The starting design is a 93-residue minibinder, mostly helical, that is modelled with its fourth helix and a short strand lying against a bacterial Suppressor of fused-like domain-containing protein.

Target sequence: MDLDTYKKIFSEEDAVGWDVIDEVVDALYPNQEPTHYAPDFPASLGGDSYLDGISVYQSDKQEPHFHFVTYGFSNLYYDEKSAGGDYSGFGFELTFRLKKTGDKNVTWAINFLQNIAKYVFTSGNYFEPYHVFPANSPIRLDYNTELIAVAFVLDPELGEIETPHGTVQFLQAVGITSKEFQMLKKDFSIGKVEELMGHLRKDNPLLITDLDRK

Starting design: SLSSAADELAAIAEASGEEIEESVYELLDKAAKSDSYADLIEFLTALKDAIKNPDLRRALRDFLFSLKKAQKRRPVIFLPSDPESLRKALASQ

Predicted structure:
């Protein structure tokens, strides 16, 4: 979209990127209001919050799970400099699918996504499908889990979208075990990560993270 | 918390070097006491309108949009401001 068309369609009162993300996610969950987490104090104003929001949906596809969607890695608001770009902001938002177990506390996952965001925004490094983020600890600190890293895939239901600011990929974080991470570490390649995700998909097509997986 | 956010926002107003009317600080006090999104949004709107610095106004505009999005969705929950969890995750890299 060229700048002249952008300025005709949108104004500073429009959440240009945010509304496209909402349209796509609301189409996936048309009869559900998410639990939405808002920033306490954004980094742009000197605070510690690098994300503008995280929505948590409940899904019964495959098996009952939480489906998290971030807002803030992409360019969400009116911004003439972003009009017609190839990639909106970092070019992605994160998603995460967490198996329901009766423990309704999802605050640890919110914090984990915020920590990934802090890494991205402070380092300037971005992710693509089959990249790996090592947590160097369990992904949940107050729980005995073998999951110590995540790999990224395109979210199987959200994929990628086009916005007036450019492409946004929905990159799903998928928990991987210490054993799996150490095997990847022997010969890190996109192909090895893709092979592992393909293996996991055989019994878990949505790649739902299970903290009890060994 | 809204109390911690109120302190940080007051620091932003002072650091801007701009003259902020007492009525804006009264809205801050109201927001801090009520612990409500509506009062925080009213304060931030007044603050944004009082700020002349274009980069600061833009940052305040964007924050307001994120809060208004949260206000429309129920239940509304602030992102955790627990720095210990954040430090542990970063230290684990």

The binder's strand pairs with the target backbone at His36 and Ala38. Its first and fourth helices cover a hydrophobic target loop carrying Pro39, Phe41, Pro42 and Leu45, while binder residues Arg61, Lys69 and Arg73 form salt bridges with the target's Glu12, Asp19, Asp22 and Asp26. All structures and binding effects described here are computed, and only experiments could confirm them. Each design is made by substitutions in the best binder so far, called the parent.

Changing glutamate 8 to phenylalanine, leucine 9 to methionine and phenylalanine 78 to tryptophan leaves predicted affinity about the same. In the first helix, Phe8 meets target Phe41 as the glutamate did, but Met9 loses hold of it. On the strand, Trp78 gives up target Asp40 and only grazes Ala38 and Pro39.

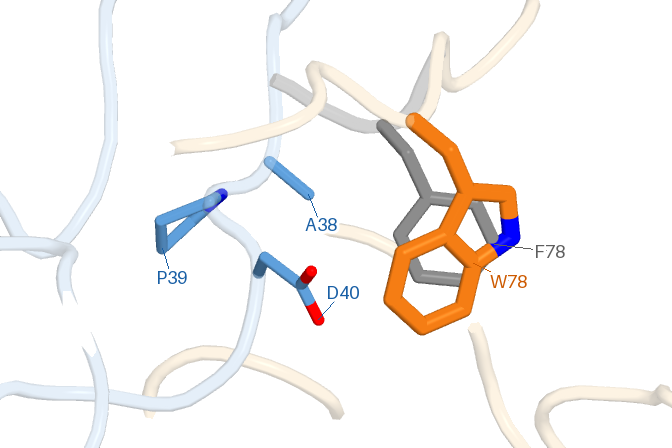
Phenylalanine 78 to tryptophan beside target Ala38, Pro39 and Asp40, with the old side chain gray, the new one orange and target residues blue. Dashes in these pictures mark polar contacts in a single prediction; the text follows the consensus of the predictions, so the two can differ.

A design with phenylalanine 63 to serine, arginine 73 to tyrosine and leucine 86 to methionine is predicted to bind more weakly. The binder shifts, and the small, polar Ser63 in the fourth helix no longer reaches target Pro39. The uncharged Tyr73 cannot keep the salt bridges to target Asp22 and Asp26. Either loss could matter, whereas position 86 has no lasting contact before or after.

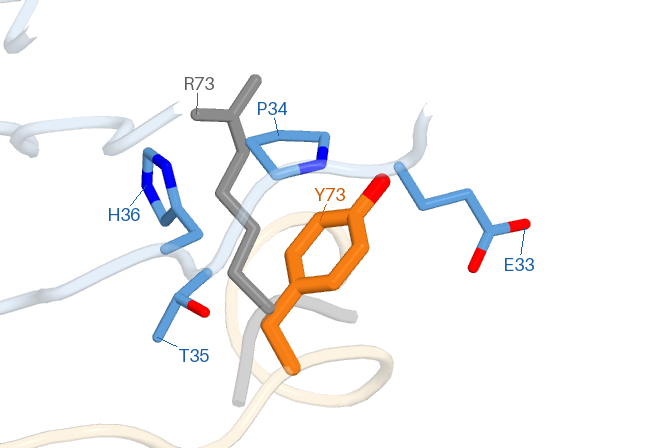
Arginine 73 to tyrosine near target Glu33 to His36, with the old binder laid onto the new pose.

With leucine 60 to serine, alanine 70 to glutamine and isoleucine 77 to threonine, predicted affinity is lower. In the parent, Leu60 rests on target Leu45 and Ile77 on target Tyr37. Polar replacements plausibly suit these hydrophobic partners less well, but the variant cannot be placed reliably, so its contacts are unknown.

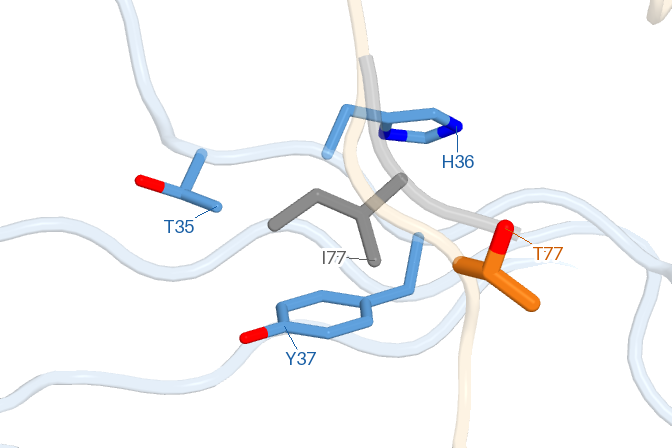
Isoleucine 77 to threonine near target Thr35, His36 and Tyr37, with the variant laid onto the parent's pose.

Substituting arginine 58 to glycine, aspartate 62 to arginine and serine 66 to arginine makes predicted affinity far lower. No dependable binding position emerges. The parent's Asp62 lies against target Tyr77, and its Ser66 among target Trp18, Pro39 and Asp52. Long arginines may crowd these sites, and glycine may also destabilize the fourth helix.

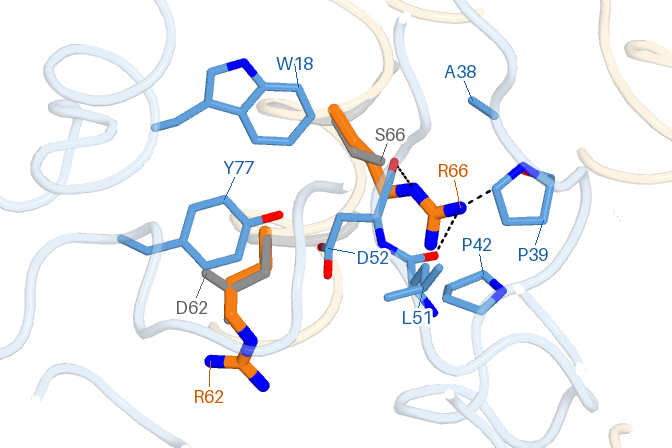
Serine 66 to arginine and aspartate 62 to arginine, with target residues including Trp18, Pro39, Asp52 and Tyr77.

The combination of leucine 9 to phenylalanine, alanine 59 to arginine and phenylalanine 63 to isoleucine is predicted to bind far worse. All three original residues touch the target's hydrophobic loop. A bulky charge beside target Leu45 and the loss of the ring at binder position 63 are both plausible causes, though the new complex is too uncertain to inspect.

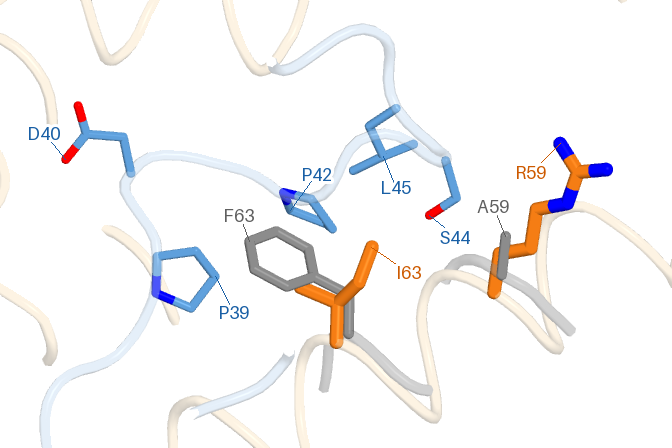
Phenylalanine 63 to isoleucine and alanine 59 to arginine, with target residues including Pro39, Pro42 and Leu45.

Predicted affinity hardly moves with alanine 5 to glycine, aspartate 62 to proline and proline 75 to aspartate. Unlike proline, Asp75 has a backbone amide hydrogen to donate, and it pairs with target His36 while also hydrogen bonding to Thr35. Losses along the fourth helix may offset this, since the hydrogen bond to target Tyr77 disappears and binder Phe63 leaves target Pro42 and Leu45.

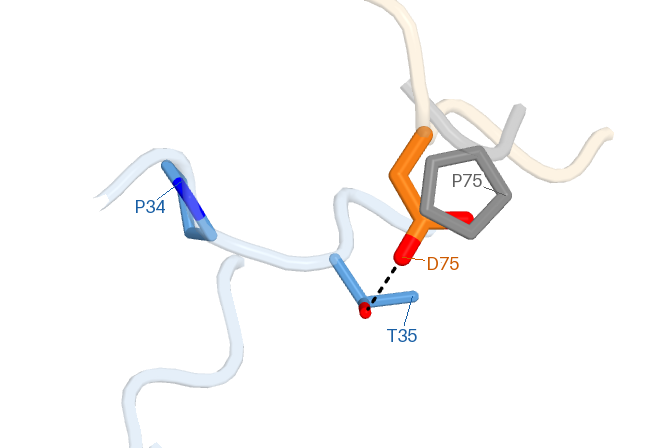
Proline 75 to aspartate beside target Pro34 and Thr35.

Pairing phenylalanine 78 to tryptophan with leucine 86 to tyrosine gives much the same predicted affinity as the parent. Trp78 keeps target Asp40 and adds Pro39, and Tyr86 in the fifth helix reaches target Lys118. The larger rings touch more of the target without evident benefit.

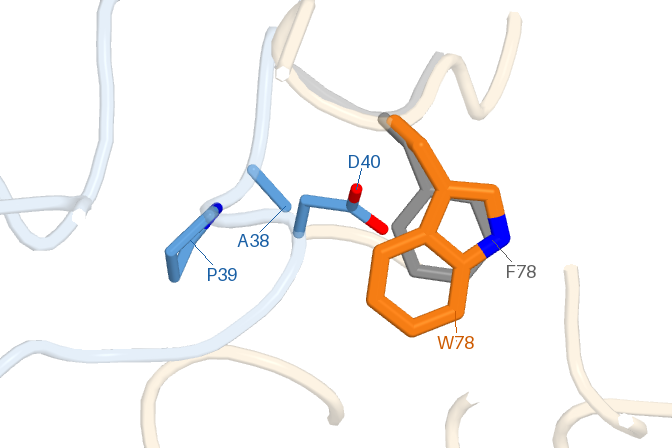
Phenylalanine 78 to tryptophan with target Ala38, Pro39 and Asp40.

The design carrying leucine 56 to alanine, leucine 60 to valine and serine 92 to tryptophan is predicted to bind about as well as the parent. Both shortened side chains draw back from target Leu45, and Trp92 finds no stable partner. The binder also shifts and loses its backbone pairing with target Ala38. The contacts do not explain why this is tolerated.

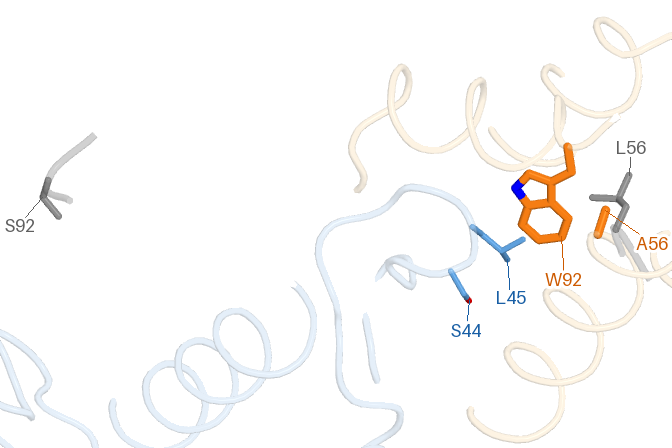
Serine 92 to tryptophan and leucine 56 to alanine, with target Ser44 and Leu45 and the old binder laid onto the new pose.

Serine 66 to glutamine and phenylalanine 78 to arginine together leave predicted affinity essentially unchanged. The longer Gln66 hydrogen bonds to target Asp52 and Tyr77 but leaves Trp18, and Arg78 does not engage target Asp40 despite its opposite charge. The binder settles in a different position, where gains and losses appear to cancel.

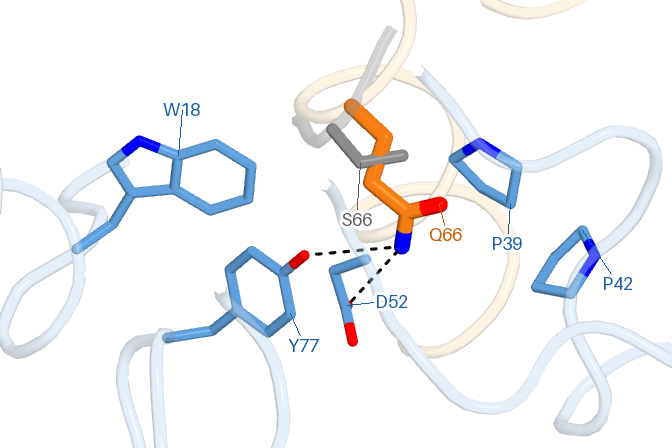
Serine 66 to glutamine among target Trp18, Pro39, Pro42, Asp52 and Tyr77.

With alanine 59 to serine, proline 75 to asparagine and alanine 89 to tryptophan, the binder is predicted to bind far more tightly and becomes the parent. Asn75 adds backbone pairing with target His36. In the fifth helix, Trp89 lies against target Thr107, whereas alanine only brushed target Asn115, and Ser59 keeps the contact with target Leu45. Better strand pairing and a large aromatic surface may both help, but neither is isolated, and the same pairing brought no net gain in the design containing Asp75.

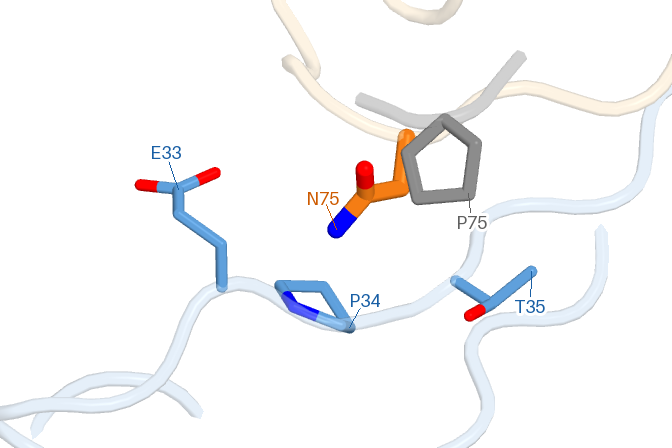
Proline 75 to asparagine beside target Glu33, Pro34 and Thr35.

Glutamate 8 to asparagine, serine 59 to alanine and leucine 86 to isoleucine give higher predicted affinity, and all three are carried forward. Positions 8 and 59 keep their target partners, Phe41 and Leu45. Where Leu86 skimmed target Asn111 and Gln114, Ile86 sits on target Phe41 and makes a backbone hydrogen bond with Gly46. Binder Trp89 now meets target Leu45 and Gly46 instead of Thr107, so the gain may come from the fifth helix closing onto the hydrophobic loop.

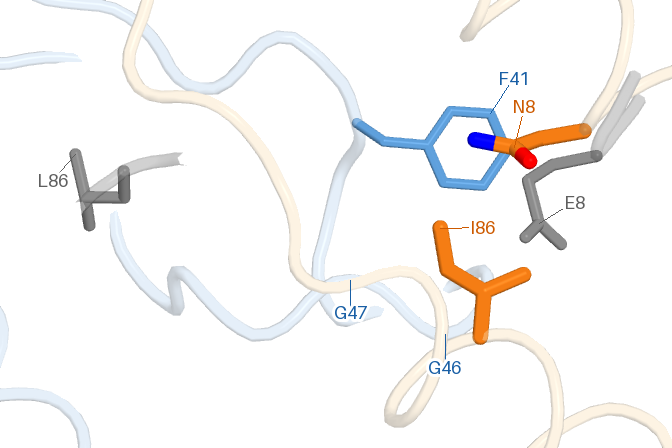
Leucine 86 to isoleucine and glutamate 8 to asparagine near target Phe41, Gly46 and Gly47, with the old binder laid onto the new pose.

On this parent, aspartate 62 to leucine with serine 85 to asparagine lowers predicted affinity. Leu62 still touches target Tyr77, but neighbouring binder residue Arg61 loses target Tyr78. In the fifth helix, Asn85 trades serine's hydrogen bond to the backbone of target Gly46 for one to Asp48. The shorter serine may fit this loop better, although the two effects cannot be separated.

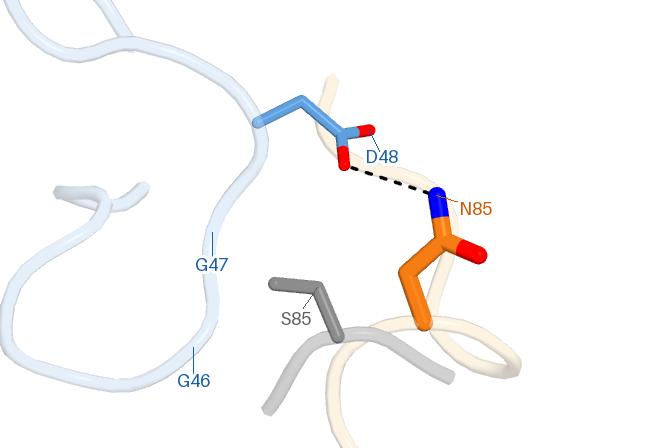
Serine 85 to asparagine beside target Gly46, Gly47 and Asp48.

A design combining aspartate 62 to arginine, proline 80 to arginine and tryptophan 89 to phenylalanine is predicted to bind far more weakly. Each position keeps its partners, including target Leu45 and Gly46 for the smaller ring at 89, although binder Arg61 again loses target Tyr78. Removing proline might loosen the binder loop after the strand, but the contacts account poorly for so large a drop.

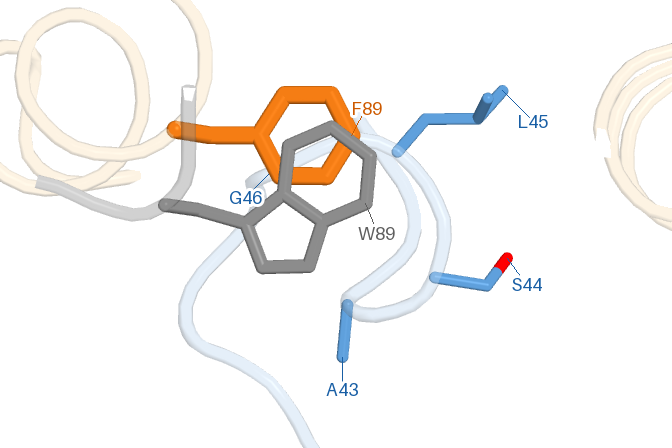
Tryptophan 89 to phenylalanine with target Ala43 to Gly46.

After proline 80 to lysine, aspartate 82 to lysine and tryptophan 89 to glutamine, predicted affinity is lower. Lys80 remains peripheral, and Lys82 removes a negative charge close to target Asp48 while keeping the backbone hydrogen bond to it. Gln89 retains target Gly46 but loses Leu45. That lost hydrophobic contact, or the lost rigidity of proline, may outweigh any electrostatic relief.

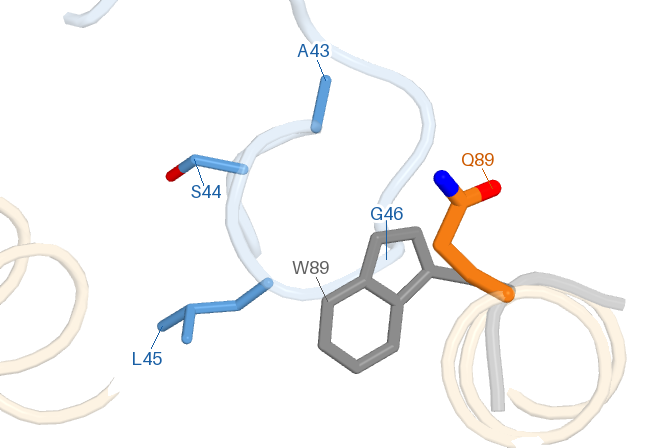
Tryptophan 89 to glutamine with target Ala43 to Gly46.

Phenylalanine 63 to valine and aspartate 82 to arginine yield a design predicted to bind far worse. Arg82 gains a salt bridge with target Asp48, which would ordinarily be favorable. However, Phe63 spanned target Asp40, Phe41, Pro42 and Leu45, and valine reaches only Pro42. The missing ring is the likelier cause, consistent with the designs that placed serine or isoleucine here.

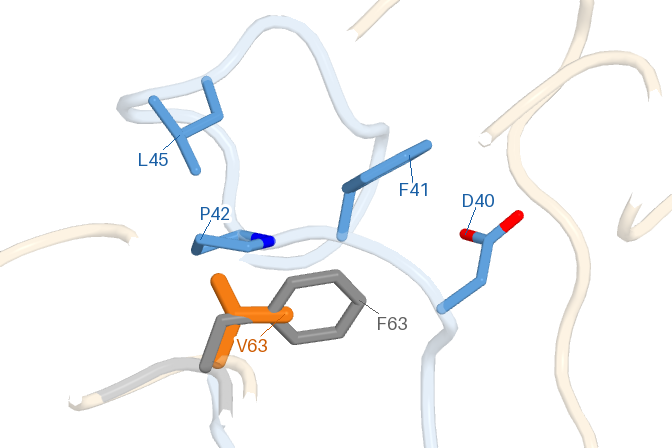
Phenylalanine 63 to valine among target Asp40, Phe41, Pro42 and Leu45.

With phenylalanine 43 to alanine and phenylalanine 65 to alanine, the design is predicted to bind better and takes over as parent. Position 43, in the third helix, has no persistent target contact in either form. Ala65 keeps target Tyr77 but releases Glu12 and Glu13, while binder Ser66 gains target Tyr77 and binder Lys69 gains target Ala15. Removing a bulky ring from an acidic patch may let the fourth helix sit better, though an indirect effect of position 43 is also possible.

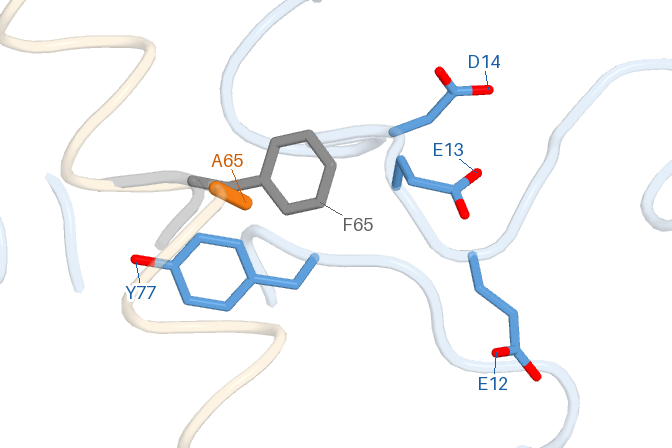
Phenylalanine 65 to alanine near target Glu12, Glu13, Asp14 and Tyr77.

Changing leucine 9 to tyrosine, aspartate 62 to glutamate and asparagine 75 to aspartate results in lower predicted affinity. Tyr9 extends beyond target Phe41 to Pro42 and Leu45, but binder Ala5 and Leu60 lose their contacts with that loop, suggesting that the ring displaces its neighbours. Glu62 and Asp75 keep their predecessors' contacts, although Asp75 adds negative charge near an already acidic surface.

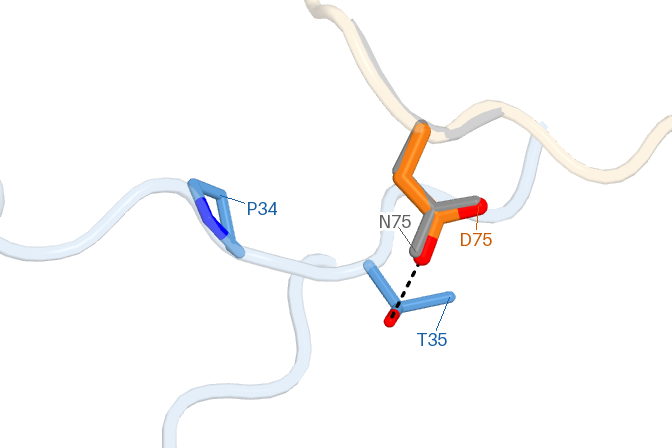
Asparagine 75 to aspartate beside target Pro34 and Thr35.

The best design of the series is therefore the one that introduces alanine at positions 43 and 65, and it is predicted to bind far more tightly than the start. It also carries glutamate 8 to asparagine, proline 75 to asparagine, leucine 86 to isoleucine and alanine 89 to tryptophan, and its interface is modelled with confidence.

Final design: SLSSAADNLAAIAEASGEEIEESVYELLDKAAKSDSYADLIEALTALKDAIKNPDLRRALRDFLASLKKAQKRRNVIFLPSDPESIRKWLASQ

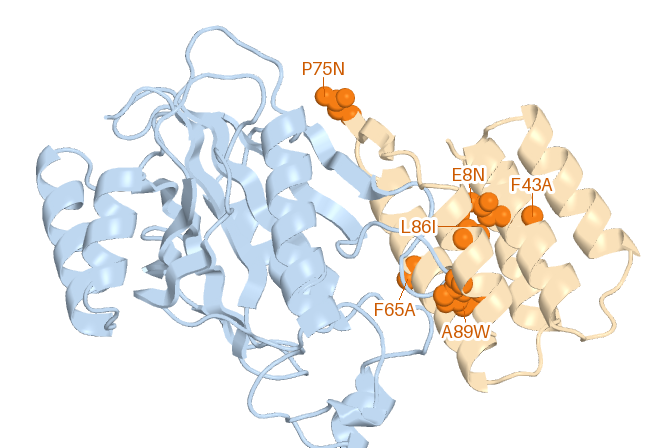
The whole final complex, with the target pale blue, the binder pale orange and side chains that differ from the start as orange spheres.

Because every design changes several residues, preferences at single positions remain inferences. The predictions favor a binder that encloses target Phe41, Pro42 and Leu45 with hydrophobic side chains: phenylalanine at 63, supported by Leu9, Ile12, a small residue at 59, Leu60, Ile86 and Trp89. They favor a strand paired with the target backbone from His36 to Asp40, using neutral Asn75 and hydrophobic Ile77 and Leu79. Basic residues at binder positions 69 and 73 complement target Asp19, Asp22 and Asp26, while the binder's compact Asp62, Ala65 and Ser66 fit against target Tyr77 and its Arg61 holds the backbone of target Tyr78.

The predictions disfavor designs that remove the ring at 63, put arginine at 59, 62 or 66, or replace Pro80 and Trp89 together. Extra aromatic bulk at 78 brings no evident benefit, and a new salt bridge at 82 does not rescue a design that has lost its cover of the hydrophobic loop.